Reading mutations in a minibinder against gluconokinase

The surface this binder covers lies on gluconokinase from an unclassified Maricaulis. It takes in a short strand, the neighbouring loops and parts of several helices, and it mixes acidic side chains with nonpolar and aromatic ones. The binder, 76 residues long, meets it mainly with the side chains of a β-sheet.

Target sequence: MARLVVIMGVSGSGKSTLAGALAEQTGWPYLEADDFHPPENVRKMTAGQTLTDADREGWIRAMRRAIEALSDHTVIATCSALNETVRGWLVDGLDRDVSWCWLKLDETTARERVQSRAGHYMPTALVRSQFEALDPPAAAWQLDATLPLAHTLNAMKTRLLAPAAR

Starting binder: MRIKLILGNDRGDLHVVRVRELEGVPPAERYVVDVLPIRNGAVRFERRRMDEADARAAAARALQTPGLELQFKEVR

This is the structural model for those sequences.
């Protein structure tokens, strides 16, 4: 059965860094949800406007179509995927087994990481709103986002490359 | 050096290019370049290691993709 590995979590959890390293070592394609915003969403966000539920649905369904077009056995996706509505748009009826990997991080550490990014000021309210929205799936594999990348990457490879998981 | 380019149009075509520098790797393979074109619903994905000159050339070619407009550019 083909699979989708979703690396989920709040801003600052390291989703893109982990996904990039995993893809590099495995050769698996990796898709970032943020890359699939239609141009209108990009213009709204650049102008400081919030996205509506319809805007978010269009965004996630665009990523979903890209996943469906890939024939690779394993596809890696990064998506905040904070609540069941977003997760439903992404995976409901998908012809792939879905593995949710939640990069777990507390709000204080997330705020520190977001604030330390070069060249950007990030409002504290953005971090808080993500934690307020966070409702992780019960079946998510929880990974500690404070551990070194090498530790988390090795854990993922061990689990995802094991014979029973192939 | 890191580069990220997203080009697209109103028809849903998309071209994502990501360039990342690897630490401790000889110059000939120091850069990982991911290329994800989506055109007319078809999706392809390619990942290669290359040197800096080739990685910059790949990014430059992506900027010249006909029918797409630059939506996002990051160069570090």
């Amino acid at each position: 059965m083909a699979r989708l590995v979703v690396i989920m979590g709040v801003s600052g959890s390291g989703k893109s860094t982990l996904a990039g390293a995993l893809a590099e070592q495995t050769g698996w394609p990796y898709l970032e949800a943020d890359d699939f915003h239609p141009p209108e969403n990009v213009r709204k966000m650049t102008a400081g406007q919030t996205l509506t539920d319809a805007d978010r649905e269009g965004w996630i369904r665009a990523m979903r179509r890209a996943i469906e077009a890939l024939s690779d056995h394993t596809v890696i996706a990064t998506c905040s995927a904070l609540n069941e509505t977003v997760r439903g748009w992404l995976v409901d009826g998908l012809d792939r087994d879905v593995s949710w990997c939640w990069l777990k991080l507390d709000e204080t550490t997330a705020r520190e990481r977001v604030q330390s990014r070069a060249g950007h000021y990030m409002p504290t309210a953005l971090v808080r709103s993500q934690f307020e929205a966070l409702d992780p799936p019960a079946a998510a594999w929880q990974l500690d986002a404070t551990l070194p990348l090498a530790h988390t990457l090795n854990a993922m490879k061990t689990r995802l490359l094991a014979p029973a998981a192939r | 050096m890191r580069i990220k380019l997203i080009l697209g149009n109103d028809r849903g075509d998309l071209h994502v290019v990501r360039v990342r520098e690897l630490e401790g790797v000889p110059p000939a393979e120091r850069y990982v370049v991911d290329v994800l074109p989506i055109r007319n619903g078809a999706v392809r994905f390619e990942r290669r290691r290359m040197d800096e000159a080739d990685a910059r050339a790949a990014a430059a070619r992506a900027l010249q993709t006909p029918g797409l407009e630059l939506q996002f550019k990051e160069v570090r």

All structures and outcomes here come from computation, not from measured affinities. Each step makes mutations in the baseline, the best binder so far, and is compared with it. When mutations come together, the outcome belongs to the pair.

1. Is predicted binding diminished in the K4F, R47Q variant? Yes, greatly. In the baseline, the binder's Lys4 on strand 1 forms salt bridges with target Glu32 and Asp35, while Arg47 on strand 4 lies against target Ala23 and Glu24 and hydrogen-bonds to the Ala23 backbone. Phenylalanine offers acids no polar partner, and glutamine is shorter than arginine and uncharged. The variant cannot be placed reliably, so its own contacts are unknown.

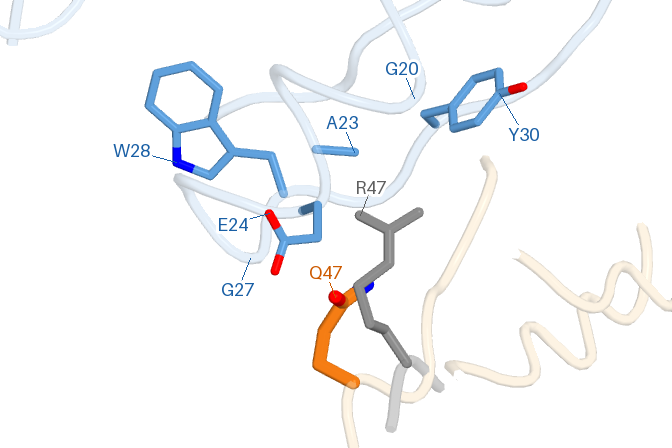
R47Q overlaid on the baseline pose near target Ala23 and Glu24, with the old side chain gray, the new one orange and target residues blue. These views use one predicted model apiece and draw its polar contacts as dashes; the discussion ignores those that don't recur across predictions.

2. How would predicted binding shift if the binder took on R18W and R47L? It would weaken sharply. Binder Arg18, on strand 2, rests on target Tyr30, hydrogen-bonds to its backbone and pairs with Asp35. Tryptophan cannot form that salt bridge, and leucine cannot supply Arg47's side-chain hydrogen bond, which may be why no dependable complex emerges.

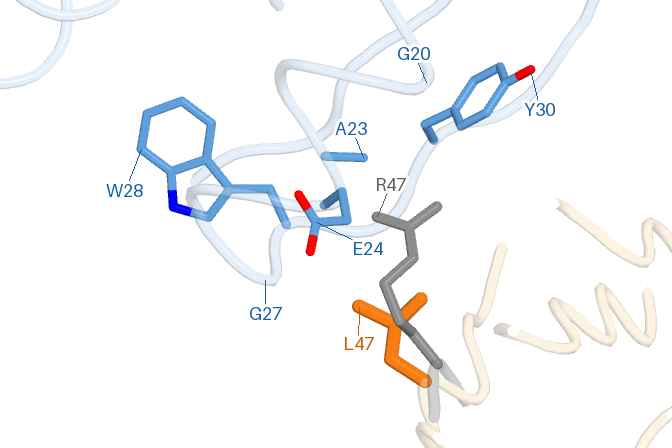
R47L overlaid on the baseline pose near target Ala23 and Glu24.

3. Is the L36R, F45L variant predicted to be a stronger binder? No, a far weaker one. The binder's Leu36 on strand 3 touches target Leu31, and Phe45 on strand 4 covers target Pro29. The variant's placement is uncertain, but a charge at one nonpolar contact and a lost ring at the other are plausible costs.

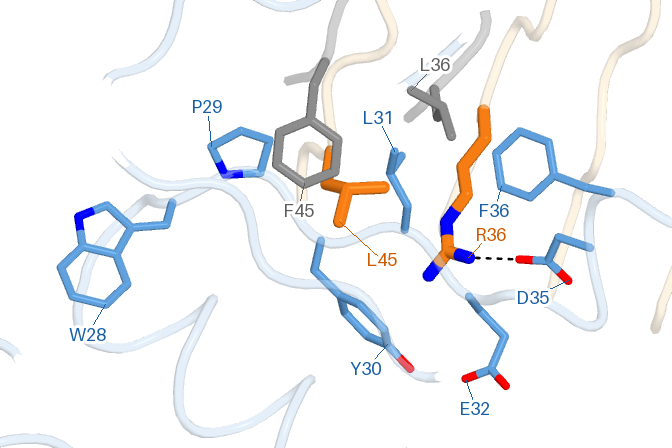
L36R and F45L beside target Pro29, Leu31 and Phe36.

4. Do V32T and L36K improve or worsen predicted binding? They worsen it greatly, leaving no trustworthy model of the complex. Binder Val32, on strand 3, only grazes target Glu24, and threonine has much the same shape. Lysine at 36 again puts a charge by target Leu31 and seems the likelier culprit, though the pair cannot be separated.

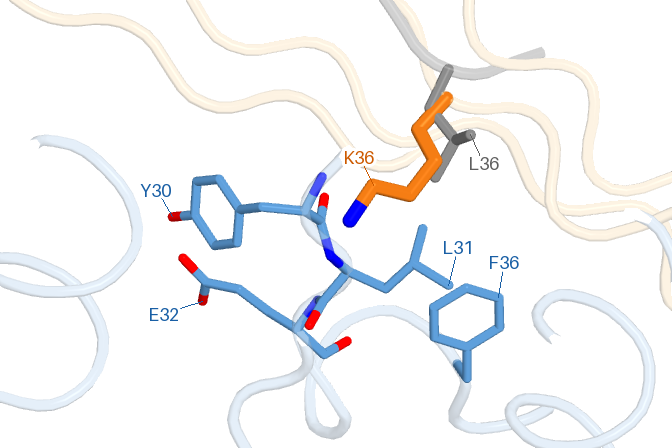
L36K overlaid on the baseline pose near target Leu31 and Phe36.

5. Is the L22Q, G41R variant predicted to be better, worse or tied? Tied, so the baseline stays. Both positions lie in binder loops. Before and after, residue 22 just brushes target Glu24 and residue 41 just brushes target Ala69. These edge positions appear to have room for long polar side chains without profiting from them.

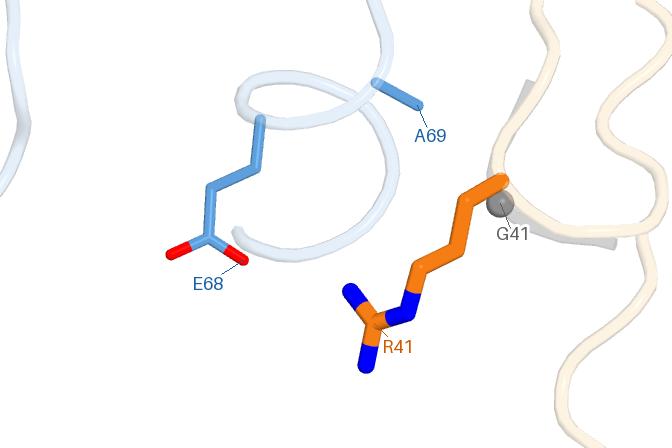
G41R near target Glu68 and Ala69, with the old binder overlaid on the new pose.

6. Is modelled binding diminished with R18K and R47M? Yes, and the binder's position becomes uncertain. Lysine keeps the charge at 18 but lacks arginine's broad, flat tip, which may help it engage target Tyr30 and Asp35 together. Methionine at 47 is long and flexible but cannot donate a side-chain hydrogen bond to the target's Ala23 backbone.

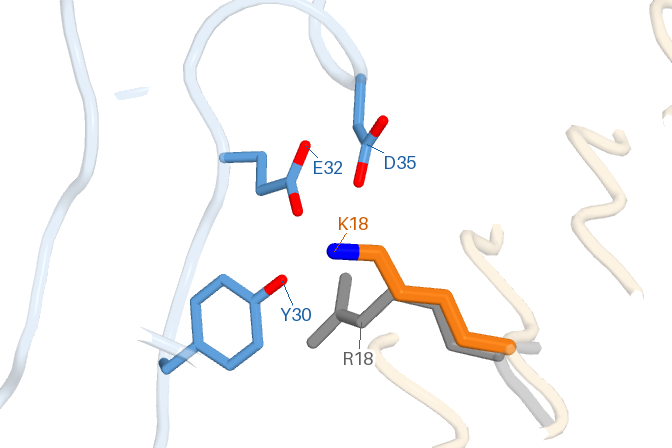
R18K overlaid on the baseline pose near target Tyr30, Glu32 and Asp35.

7. How would V16K and F45I shift predicted binding? It would fall steeply. Binder Val16, on strand 2, sits against target Asp35. Lysine could in principle pair with that acid, but may be too long for the space, and isoleucine lacks the flat face that Phe45 presents to target Pro29. No reliable arrangement is found to check either idea.

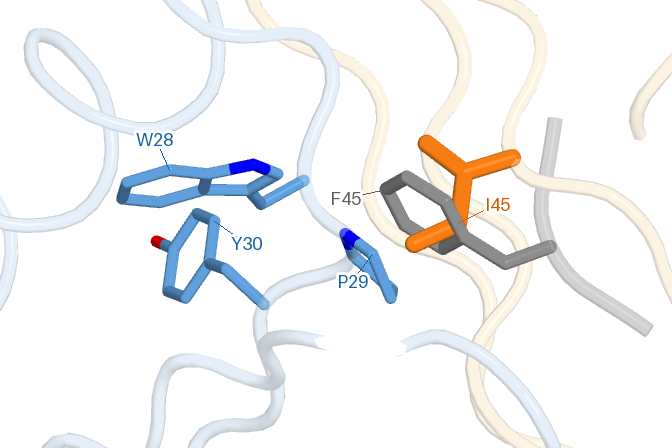
F45I overlaid on the baseline pose near target Pro29 and Tyr30.

8. Is the V16T, R20T variant expected to bind more strongly? No, much more weakly, with no settled placement. Threonine at 16 puts a hydroxyl where valine has a methyl by target Asp35. Binder Arg20, also on strand 2, makes only glancing contact with target Gly20 and Glu24. These modest contacts do not readily explain so large a drop.

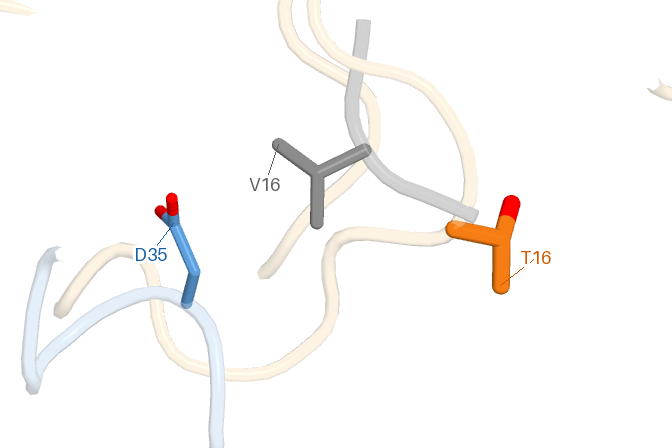
V16T overlaid on the baseline pose beside target Asp35.

9. Is predicted binding improved or worsened by V32K and R49Y? Much worsened. The binder's Arg49, on strand 4, forms a salt bridge with target Glu24 that tyrosine cannot make. Lysine at 32 brings a new positive charge near the same acid, but apparently does not compensate, and the variant finds no convincing fit.

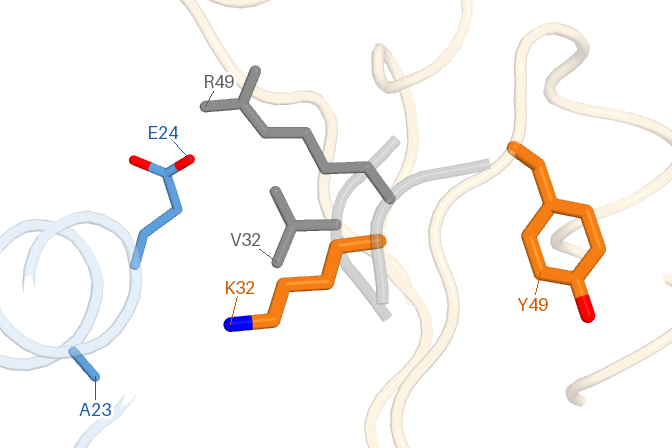
R49Y and V32K overlaid on the baseline pose near target Ala23 and Glu24.

10. With V43Q and F45W, is the prediction better, worse or a tie? Worse, and the geometry is in doubt. Binder Val43, on strand 4, nestles among target Ala66, Ala69 and Leu70, a nonpolar patch that probably suits glutamine poorly. Tryptophan keeps an aromatic residue at 45, though it may be too bulky beside target Pro29.

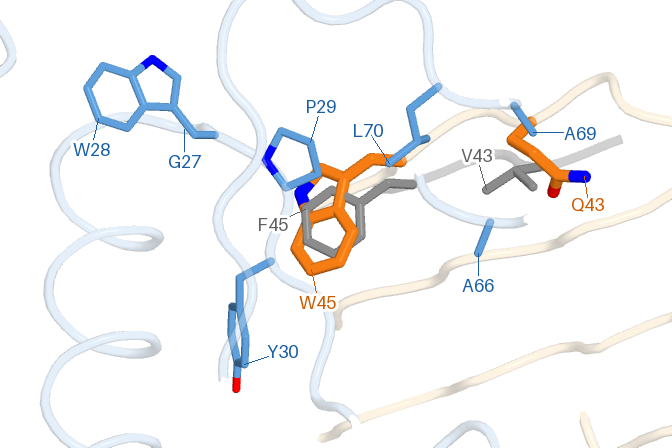
V43Q and F45W near target Pro29, Ala66, Ala69 and Leu70.

11. Do F45L and R49K diminish predicted binding? Yes, severely, and no credible complex is obtained. Both look conservative, but leucine gives up the ring over target Pro29, and lysine has less reach toward target Glu24 than arginine. Shape may matter here as well as charge and hydrophobicity.

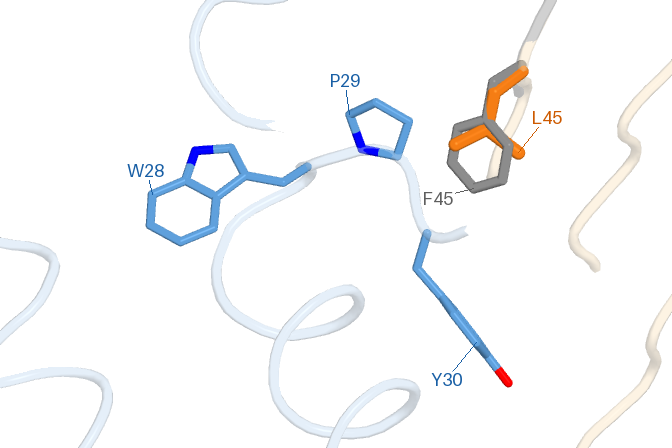
F45L overlaid on the baseline pose near target Pro29 and Tyr30.

12. How would predicted binding shift with K4H and Q64R? It would strengthen greatly, and this variant becomes the baseline. Binder His4 trades lysine's salt bridges to target Glu32 and Asp35 for a hydrogen bond to Asp35. Position 64, on the binder's helix, has no lasting target contact before or after. Elsewhere, binder Leu36 now reaches target Phe36, and Phe45 reaches target Tyr30. A compact polar ring at 4, unlike the nonpolar phenylalanine, may satisfy the acid while letting the sheet settle closer, but neither mutation is tested alone.

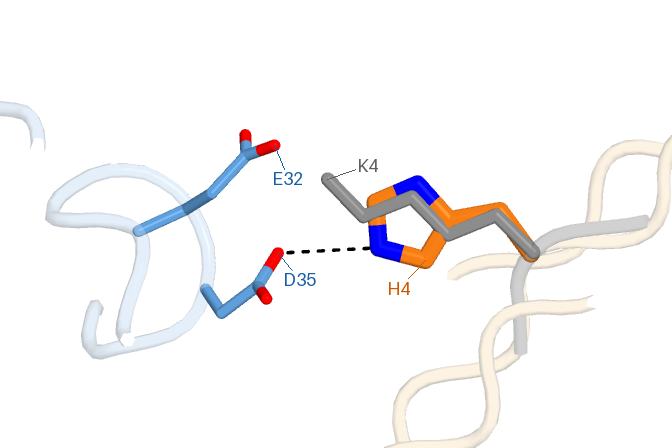
K4H beside target Glu32 and Asp35.

13. Is the R20M, L22F variant a stronger binder in the model? No, it is far weaker and cannot be positioned with confidence. In the current baseline, binder Arg20 hydrogen-bonds to the backbone of target Gly20, which methionine's side chain cannot do. Residue 22 only skims target Glu24, and its tolerance of glutamine in step 5 need not extend to a rigid ring.

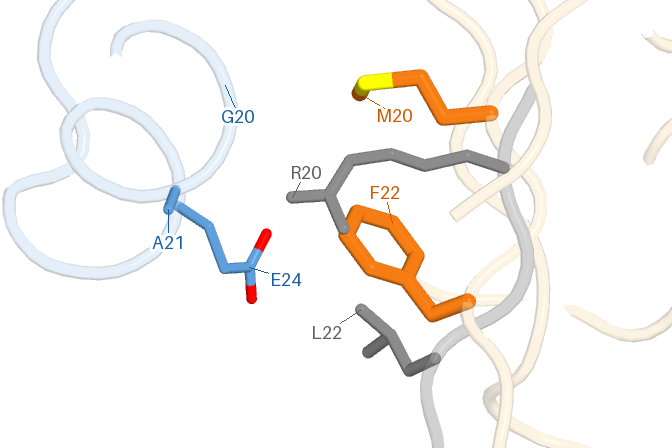
R20M and L22F overlaid on the baseline pose near target Gly20 and Glu24.

14. Do V16T and V43M help or hurt predicted binding? They hurt it badly, and the binding mode is unresolved. Methionine stays nonpolar but may overfill valine's place among target Ala66, Ala69 and Leu70. Threonine beside target Asp35 also features in the drop at step 8, so either mutation could be responsible.

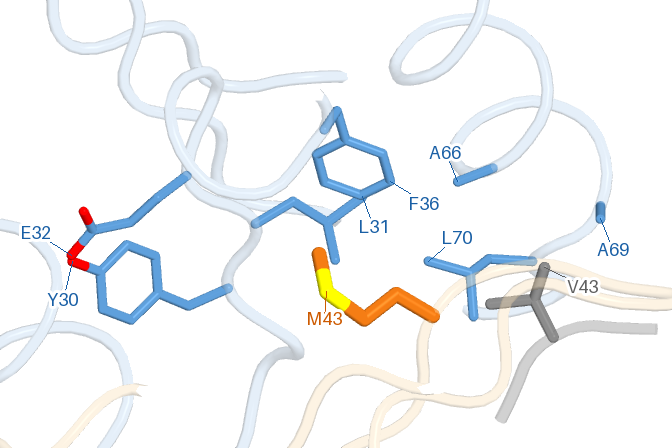
V43M overlaid on the baseline pose near target Ala66, Ala69 and Leu70.

15. Does the I6V, P37T variant come out better, worse or tied in the prediction? Better, and both mutations join the baseline. On binder strand 1, Val6 keeps isoleucine's contact with target Asp35 using one carbon fewer. Position 37, on strand 3, makes no consistent target contact in either form. Removing proline may regularize that strand, but the contacts do not explain the gain.

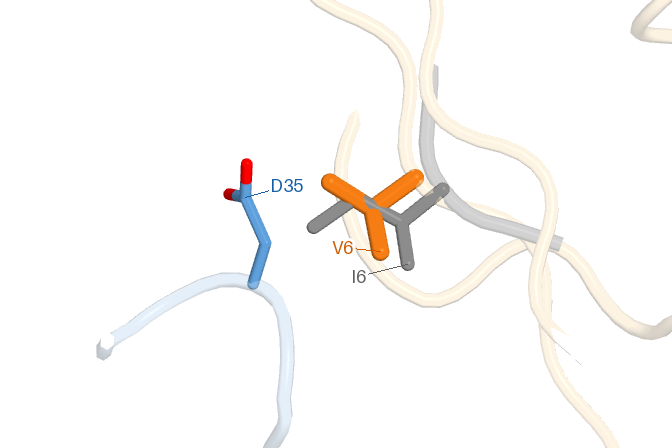
I6V beside target Asp35.

16. Is expected binding diminished by V16H and F45T? Yes, heavily. Histidine puts a bulkier ring where binder Val16 meets target Asp35, and threonine leaves much less surface to cover target Pro29. The variant's placement is unreliable, so crowding at one site and a gap at the other remain inferences.

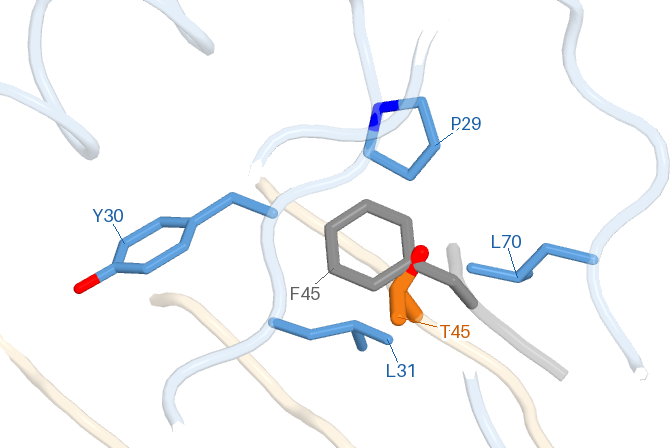
F45T near target Pro29, Tyr30 and Leu31.

17. How would V16N and R49N shift modelled binding? It would weaken greatly. Binder Asn16 stays against target Asp35 and even adds a hydrogen bond to it. However, Asn49 no longer holds target Glu24, and binder Val43 loses touch with target Leu70. The new bond apparently cannot offset the lost salt bridge and looser packing.

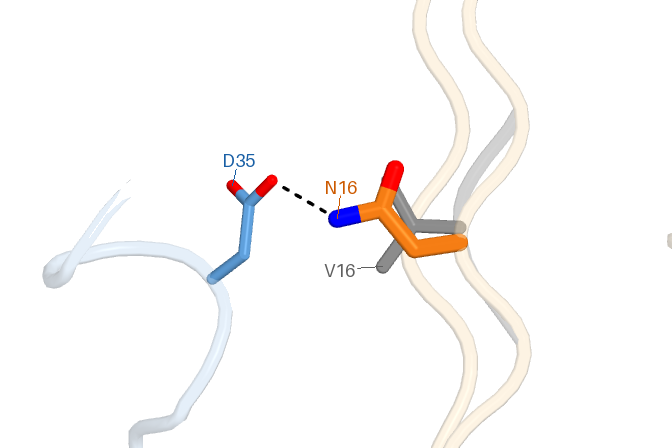
V16N beside target Asp35.

18. Is the G8S, H15L variant predicted to bind more strongly? Yes, and it becomes the baseline. On binder strand 1, Ser8 barely reaches target Pro39, just as glycine does, while position 15 on strand 2 has no stable target contact either way. Binder Arg47 regains its contact with target Glu24, and binder Gln71 loses a hydrogen bond to the backbone of target His37. Both new residues generally suit strands better than the old ones, so the benefit may be indirect.

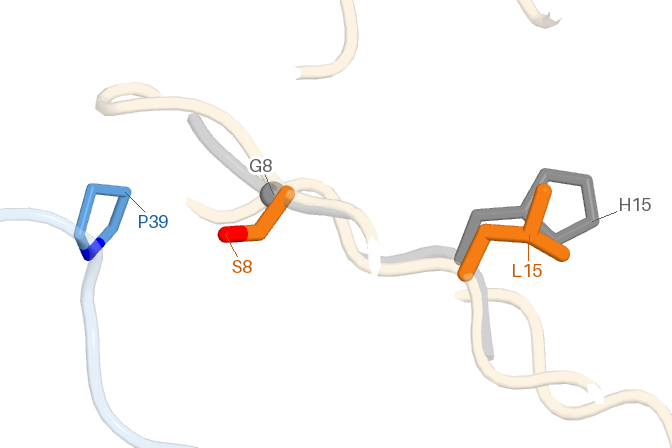
G8S and H15L, with target Pro39 shown.

The best design overall is the one from step 18, carrying K4H, I6V, G8S, H15L, P37T and Q64R. It is predicted to bind far better than the start, with a confidently modelled interface.

Final binder: MRIHLVLSNDRGDLLVVRVRELEGVPPAERYVVDVLTIRNGAVRFERRRMDEADARAAAARALRTPGLELQFKEVR

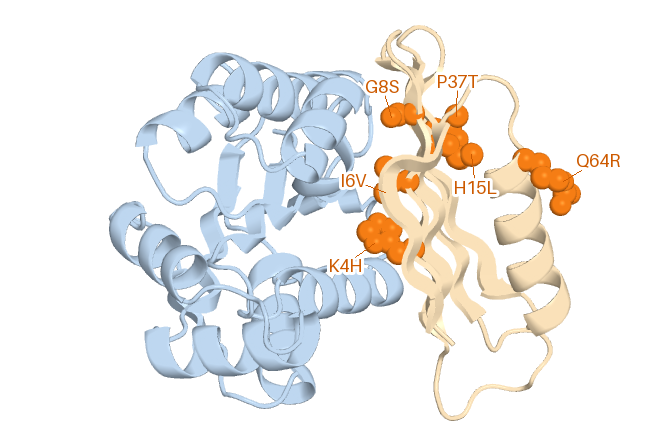
The whole final complex, with the target pale blue, the binder pale orange and side chains that differ from the start as orange spheres.

What does this target want from a binder? Around target Glu32 and Asp35, the predictions favor histidine at binder position 4 for a hydrogen bond, compact valines at 6 and 16, and arginine at 18, which pairs with both acids and rests on Tyr30. Along the target helix bearing Gly20, Ala23 and Glu24, they favor keeping the binder's arginines: Arg20 against Gly20, Arg47 bonding to the backbones of Ala23 and Trp28, and Arg49 pairing with Glu24.

The nonpolar contacts appear to need a close fit: binder Phe45 over target Pro29 and Tyr30, Leu36 against Leu31 and Phe36, and Val43 among Ala66, Ala69 and Leu70. Binder Leu14 on target Phe36, Gln71 on Pro39, and the salt bridge from Asp10 to target Arg43 round out the interface, though no step mutates them.

The predictions discourage positive charge at binder position 36, polar replacements at 16, longer side chains at 43, and any of the tested substitutes for Phe45 or the interface arginines. Each of these warnings rests on paired mutations. The predicted gains come from keeping those anchors while changing strand 1 together with positions outside the interface.